# Reading a minibinder interface on a HIT domain-containing protein

An asparagine in a loop near the target's N-terminus marks this binding site, offering both its side chain and its backbone for hydrogen bonding. The target is a HIT domain-containing protein, and its partner is a helical minibinder of 65 residues. All structures here are computed, so every outcome is a prediction rather than a measurement.

Target sequence: MENCIFCKIVKGELPSHKVYEDGNFLAFLSINPESPGHTVVIPKAHYRWVWNVPNAGEYFEIAKKIALALEKAFETDFILSKIIGEEVPHAHIWVYPGESPSQSFGESSKKDFVGNAEKIKRSIESRK

Starting binder: SMSLEELFKLFLQKGDDLEEKLKILDQMVQYIKENPDPSSEEYQIIYEAFELVNRLEAEEERAAQ

At the start, binder helix 3 lays Tyr47 and Phe50 against a largely nonpolar surface around target Ile5, while binder Asn54 and Glu57 hydrogen-bond to that asparagine, Asn3. Helix 2 meets target Lys8, Glu13, Leu14 and Pro15. Each trial edits the best binder so far, called the parent.

## Trial 1: p.Lys33Leu/p.Asn54Arg

Problem: What follows when helix 2 loses a positive charge and helix 3 gains one?

Solution: The pair comes out behind in the prediction. In the parent, Lys33 rests against target Glu13, while Asn54 hydrogen-bonds to the backbone of target Asn3 and touches Pro89. The variant cannot be placed reliably, and neither edit can be blamed alone.

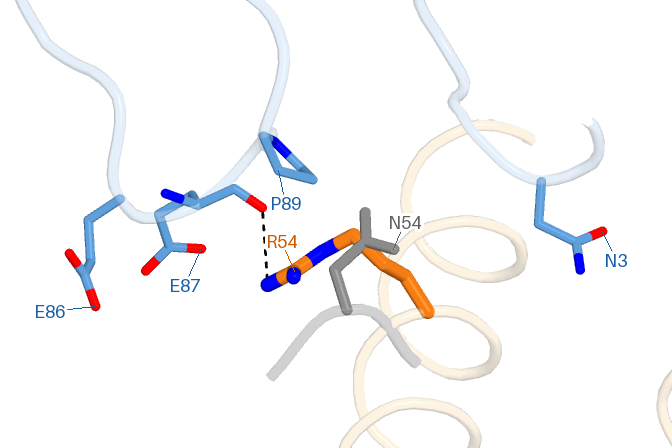
The p.Asn54Arg edit near target Asn3, Glu86, Glu87 and Pro89, with the old side chain gray, the new one orange and target residues blue. Throughout, dashed lines are the polar contacts of just the one model drawn; the discussion ignores those that don't recur across predictions.

## Trial 2: p.Gln44Trp/p.Tyr47Val

Problem: How does helix 3 fare with more bulk at position 44 and less at 47?

Solution: This variant is predicted to bind worse. Gln44 hydrogen-bonds to target Asn32 in the parent, and Tyr47 covers target Ile5, Phe6, Ile9 and Ile31. Valine may be too short for that surface, or tryptophan too large for its place, but no dependable pose emerges to tell.

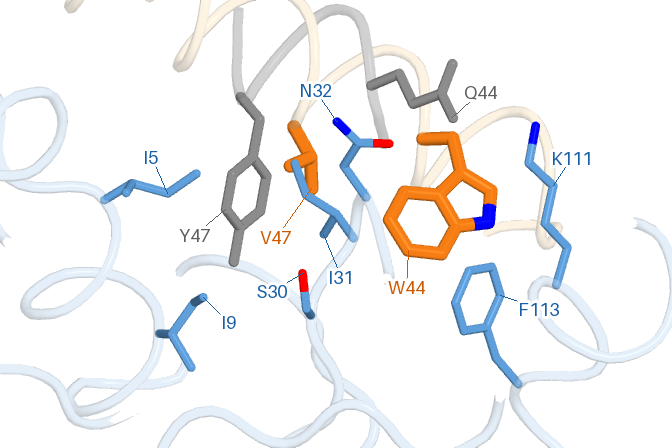
The p.Gln44Trp/p.Tyr47Val edits with target Ile5, Ile9, Ser30, Ile31, Asn32, Lys111 and Phe113.

## Trial 3: p.Lys33Asn

Problem: Can a short amide stand in for this helix 2 lysine?

Solution: The edit is predicted to be deleterious. Lysine lies against target Glu13, where its length and positive charge plausibly suit the acidic neighbor. With asparagine, the binder's placement is too uncertain to assign contacts.

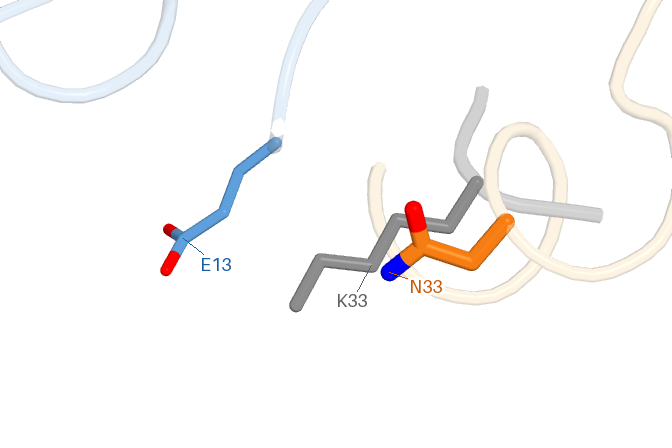
The p.Lys33Asn edit beside target Glu13.

## Trial 4: p.Glu51Ile

Problem: What happens when a helix 3 glutamate becomes a branched hydrocarbon?

Solution: The modelled interaction gets far stronger, and this variant becomes the parent. Both side chains pack against target Glu87, so isoleucine probably relieves repulsion between acids while preserving the contact. Elsewhere, binder Arg55 gains a salt bridge to that same glutamate, Tyr47 reaches target Val88, and Phe50 reaches target Cys4.

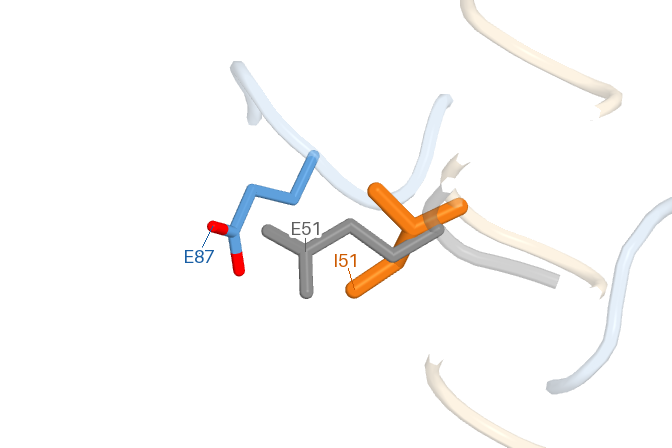
The p.Glu51Ile edit beside target Glu87.

## Trial 5: p.Tyr47Gln

Problem: What does exchanging this helix 3 ring for a flexible amide do?

Solution: It is expected to reduce affinity. Glutamine still meets target Ile5 and Ile31 but lacks tyrosine's contact with target Val88. The likely cost is nonpolar packing lost with nothing gained in return.

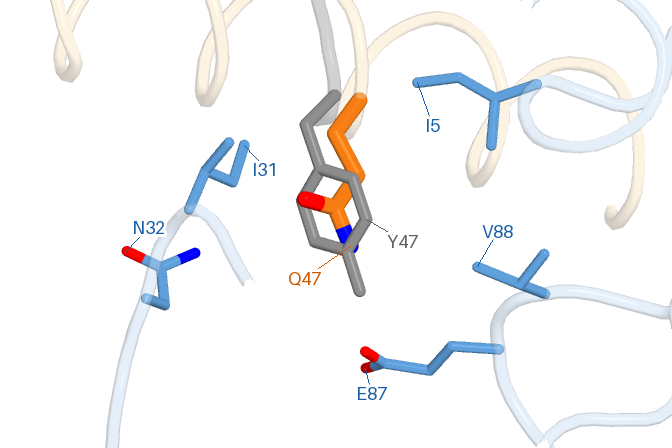
The p.Tyr47Gln edit among target Ile5, Ile31, Asn32, Glu87 and Val88.

## Trial 6: p.Asn54Glu

Problem: How does a longer, acidic side chain fare at position 54?

Solution: The variant falls far behind in the prediction. Asn54 sits against target Pro89 in the parent, whereas glutamate yields no trustworthy arrangement. A negative charge near target Glu87 could be unfavorable, or the space may simply suit a shorter residue.

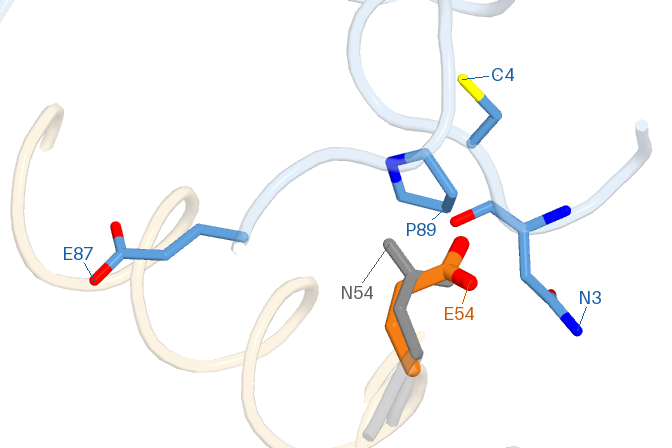
The p.Asn54Glu edit with target Asn3, Cys4, Glu87 and Pro89.

## Trial 7: p.Lys33Asn

Problem: With Ile51 in the parent, what does asparagine at position 33 do?

Solution: Again the binder is predicted to bind worse. Packing against target Glu13 gives way to a hydrogen bond with its backbone, and binder Val29 gains contact with target Lys8. These additions apparently do not make up for lysine's reach or charge.

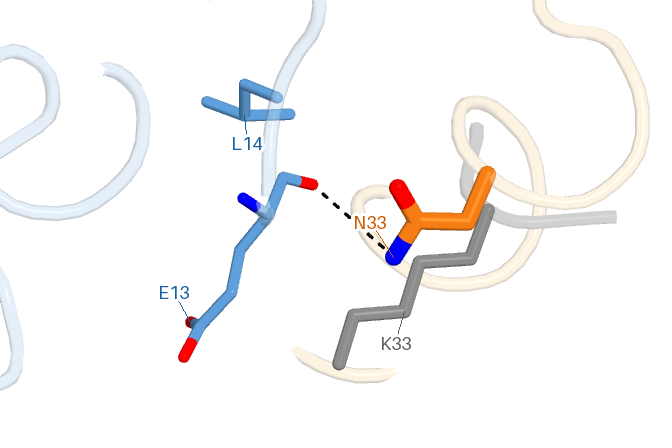
The p.Lys33Asn edit near target Glu13 and Leu14.

## Trial 8: p.Gln44Asn

Problem: Does shortening this helix 3 amide by one carbon matter?

Solution: The edit is predicted to be neutral, and the parent stays. Glutamine hydrogen-bonds to target Asn32 and the backbone of target Ile31. Asparagine keeps only the Asn32 bond, suggesting that the backbone bond contributes little.

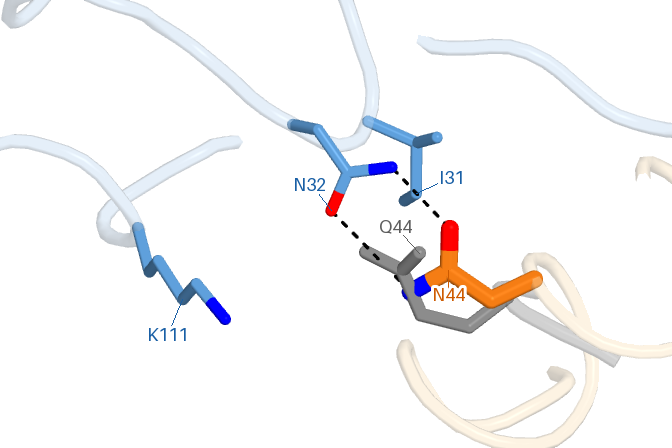
The p.Gln44Asn edit with target Ile31, Asn32 and Lys111.

## Trial 9: p.Gln44Asp

Problem: What about a short acid at the same position?

Solution: Predicted binding is about the same, so Gln44 remains. Aspartate loses glutamine's hydrogen bonds and only grazes target Ile31, Asn32 and Lys111, while binder Tyr43 loses its bond to the backbone of target Pro15. The contacts do not explain why these losses are tolerated.

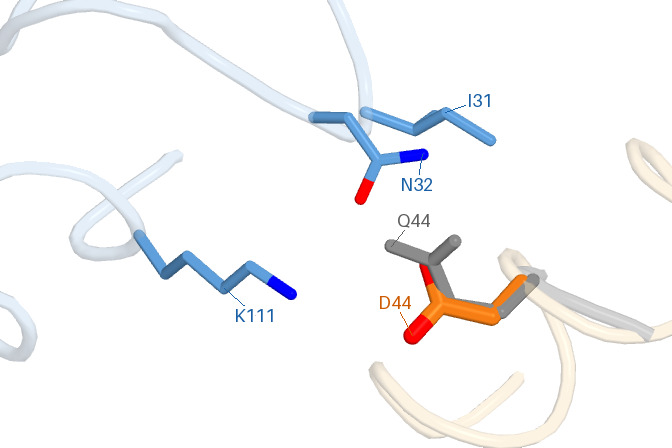
The p.Gln44Asp edit with target Ile31, Asn32 and Lys111.

## Trial 10: p.Ile51Lys/p.Asn54Leu

Problem: How do a lysine and a leucine fare opposite the target loop carrying Glu87?

Solution: The modelled interaction gets much weaker. The parent sets Ile51 against target Glu87 and Asn54 against target Pro89, but the variant has no reliable placement. Offering the glutamate an opposite charge is not enough here, although the two edits' effects cannot be separated.

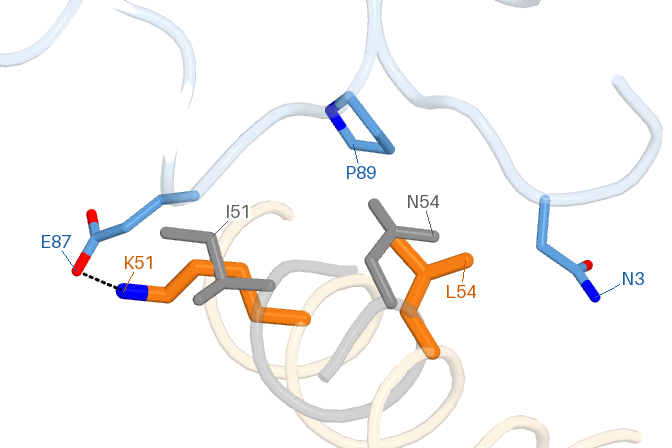
The p.Ile51Lys/p.Asn54Leu edits near target Asn3, Glu87 and Pro89.

## Trial 11: p.Glu57Lys

Problem: What does reversing a charge late in helix 3 do?

Solution: Affinity is expected to drop. Glutamate packs against target Asn3 and hydrogen-bonds to it, whereas lysine hardly reaches it, perhaps because it cannot accept a bond from the amide. Binder Val53 also loses target Asn3, and Tyr47 loses target Val88.

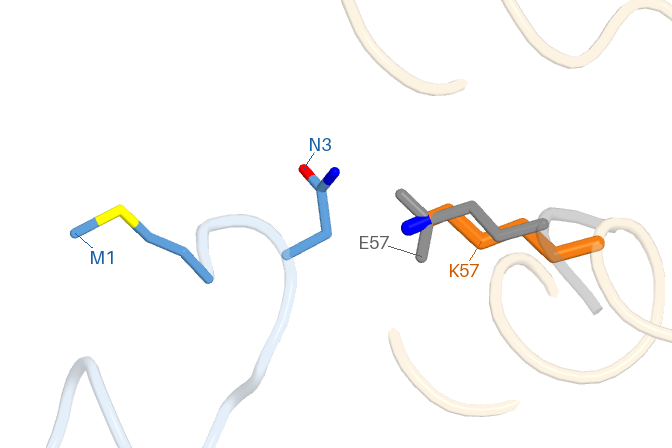
The p.Glu57Lys edit beside target Met1 and Asn3.

## Trial 12: p.Ser40Val

Problem: What follows when a small polar residue early in helix 3 turns nonpolar?

Solution: The edit is predicted to be beneficial and is carried forward. Serine merely brushes target Lys111, while valine settles against target Phe113, plausibly extending the hydrophobic interface. Binder Val29 also gains packing on target Lys8, as does Gln44 on target Ile31.

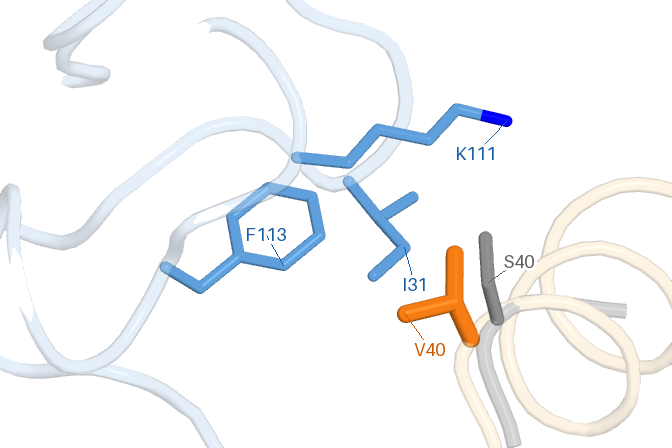
The p.Ser40Val edit with target Ile31, Lys111 and Phe113.

## Trial 13: p.Tyr47Gln

Problem: How does glutamine at position 47 fare in a parent carrying Val40?

Solution: It comes out behind in the prediction once more. Tyrosine spans target Ile5, Ile31 and Val88, but glutamine holds only Ile5. Uncompensated loss of packing is again the likely reason.

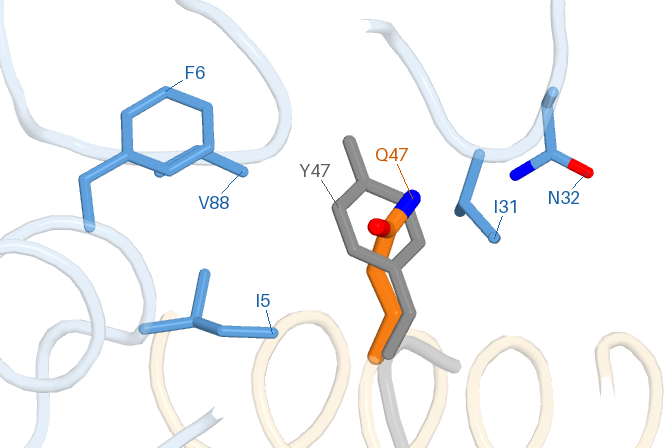
The p.Tyr47Gln edit among target Ile5, Phe6, Ile31, Asn32 and Val88.

## Trial 14: p.Leu22Glu/p.Tyr43Leu

Problem: What results from adding an acid to helix 2 while replacing a helix 3 ring with leucine?

Solution: The pair is predicted to bind better and becomes the parent. Glu22 hydrogen-bonds to target Asn3, which Leu22 scarcely reaches. Leu43 keeps tyrosine's packing on target Pro15 and Ile31 without its bond to the Pro15 backbone. The gain comes even though binder Arg55 loses its salt bridge to target Glu87 and binder Asp26 nears the like-charged target Glu2. Neither edit can take sole credit.

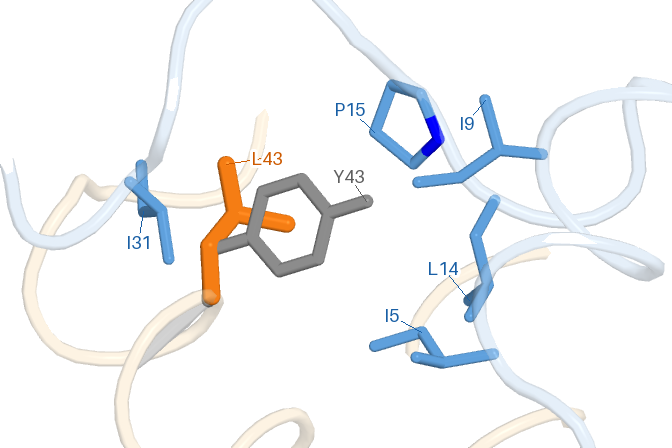
The p.Tyr43Leu edit among target Ile5, Ile9, Leu14, Pro15 and Ile31.

## Trial 15: p.Glu22Arg

Problem: How does arginine compare with glutamate at position 22?

Solution: The modelled interaction gets weaker. Arginine skims target Asn3 without glutamate's hydrogen bond. Binder Asn54 also switches its bonding from the backbone of target Asn3 to that of target Glu86 and Glu87. Position 22 seems to favor a hydrogen-bond acceptor.

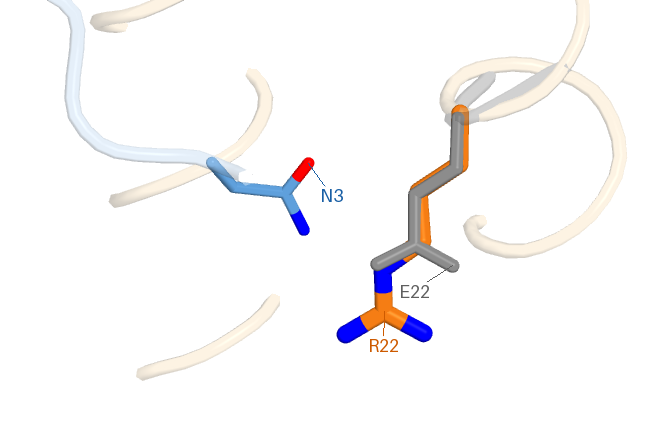
The p.Glu22Arg edit beside target Asn3.

## Trial 16: p.Ile32Phe

Problem: What does a larger hydrophobic side chain do at this helix 2 position?

Solution: It comes out about level in the prediction and is not kept. Both residues lie against target Leu14 and Pro15. Binder Ile46 gains contact with target Leu14 while Lys33 loses a salt bridge to target Glu13, changes that may cancel.

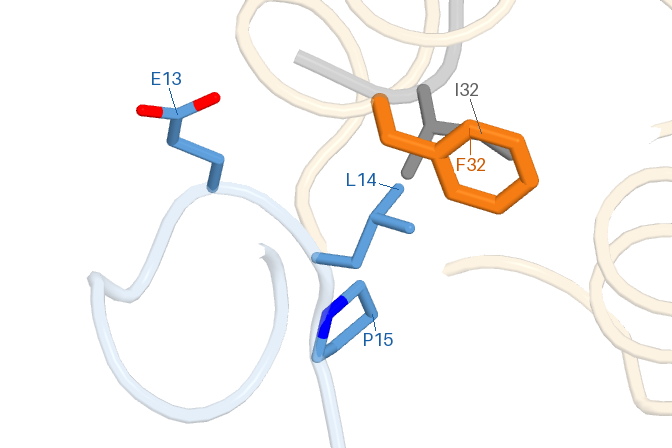
The p.Ile32Phe edit with target Glu13, Leu14 and Pro15.

## Trial 17: p.Glu5Gln/p.Tyr47Glu

Problem: What happens when helix 1 loses an acid and position 47 gains one?

Solution: Together the edits are predicted to be neutral, leaving the parent in place. Binder position 5 has no lasting target contact in either form. Glu47 keeps target Ile5, gives up Ile31 and Val88, and hydrogen-bonds to target Asn32. That bond may offset the lost packing, though an indirect effect of p.Glu5Gln is possible.

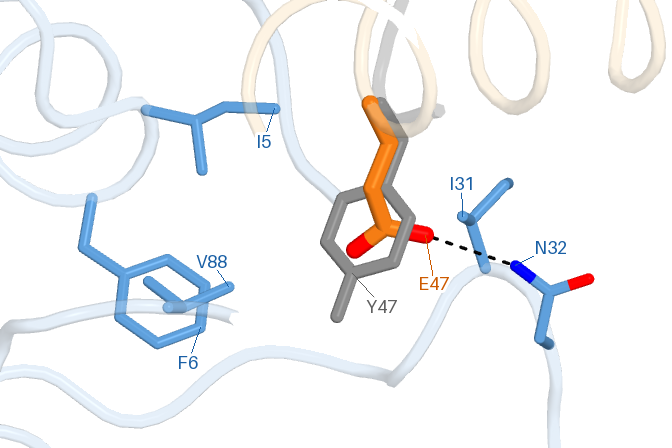
The p.Tyr47Glu edit among target Ile5, Phe6, Ile31, Asn32 and Val88.

## Trial 18: p.Glu22Arg/p.Gln44Gly

Problem: How does arginine at position 22 combine with removing the side chain at 44?

Solution: The variant is predicted to bind far worse. Arg22 again lacks the bond to target Asn3, and glycine forfeits the packing on target Ile31 and the bonds to Ile31 and Asn32. Binder Tyr47 loses target Val88, and Asn54 trades the backbone of target Asn3 for that of Glu87. Since p.Glu22Arg alone costs less, glycine probably adds harm, perhaps by loosening helix 3.

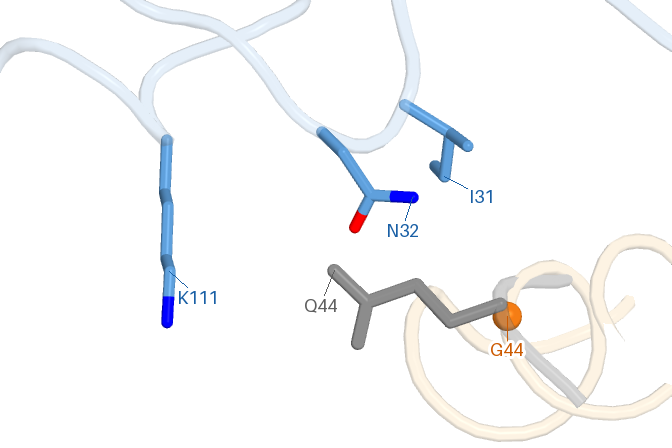
The p.Gln44Gly edit with target Ile31, Asn32 and Lys111.

## Trial 19: p.Leu52Gln

Problem: What does a polar replacement for this helix 3 leucine do?

Solution: Expected affinity is essentially unchanged, and the parent stands. Neither leucine nor glutamine makes sustained contact with the target, which probably accounts for the tolerance.

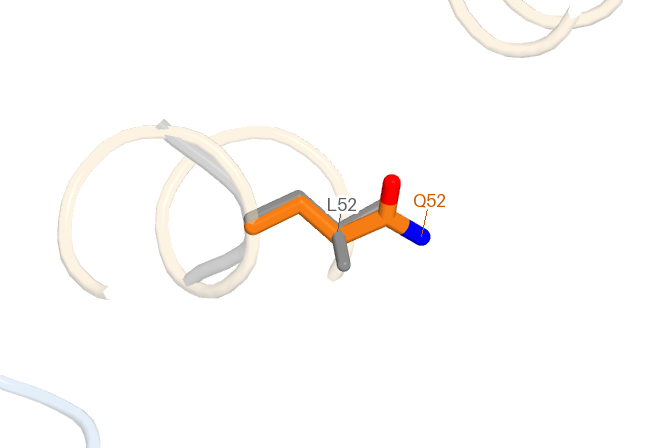
The p.Leu52Gln edit, with no target residue near enough to be drawn.

## The overall best design

The variant from trial 14 ranks highest. It carries p.Leu22Glu/p.Ser40Val/p.Tyr43Leu/p.Glu51Ile, has a confidently modelled interface, and is predicted to bind far better than the start.

Final binder: SMSLEELFKLFLQKGDDLEEKEKILDQMVQYIKENPDPSVEELQIIYEAFILVNRLEAEEERAAQ

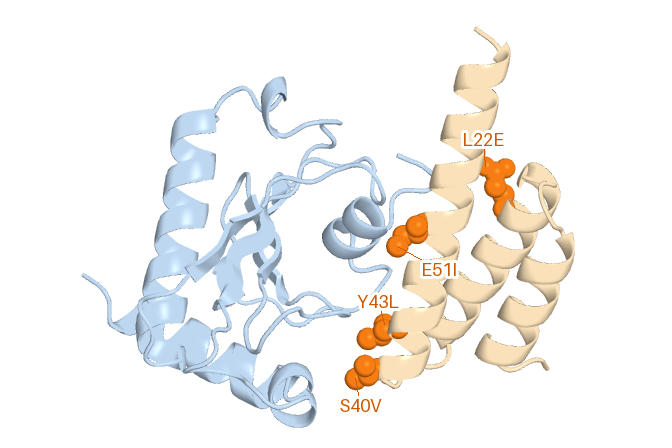
The whole final complex, with the target pale blue, the binder pale orange and side chains that differ from the start as orange spheres.

## What this target wants from a binder

The predictions favor a nonpolar center. Binder Ile32, Leu43, Tyr47 and Phe50 together cover target Ile5, Leu14, Pro15, Ile31 and Val88, though no trial tests Phe50. Valine at binder position 40 extends that surface to target Phe113, and isoleucine in place of an acid at 51, facing target Glu87, gives the largest predicted gain.

Around target Asn3, the models favor hydrogen-bond acceptors at binder positions 22 and 57, both glutamate, and asparagine at 54. Binder Lys33 suits target Glu13, while position 44 accepts glutamine, asparagine or aspartate.

In the binder, the predictions argue against positive charges at 22 and 57, asparagine at 33, glutamate at 51 or 54, and probably glycine at 44. They also disfavor giving up the packing of Tyr47 without a new interaction to replace it.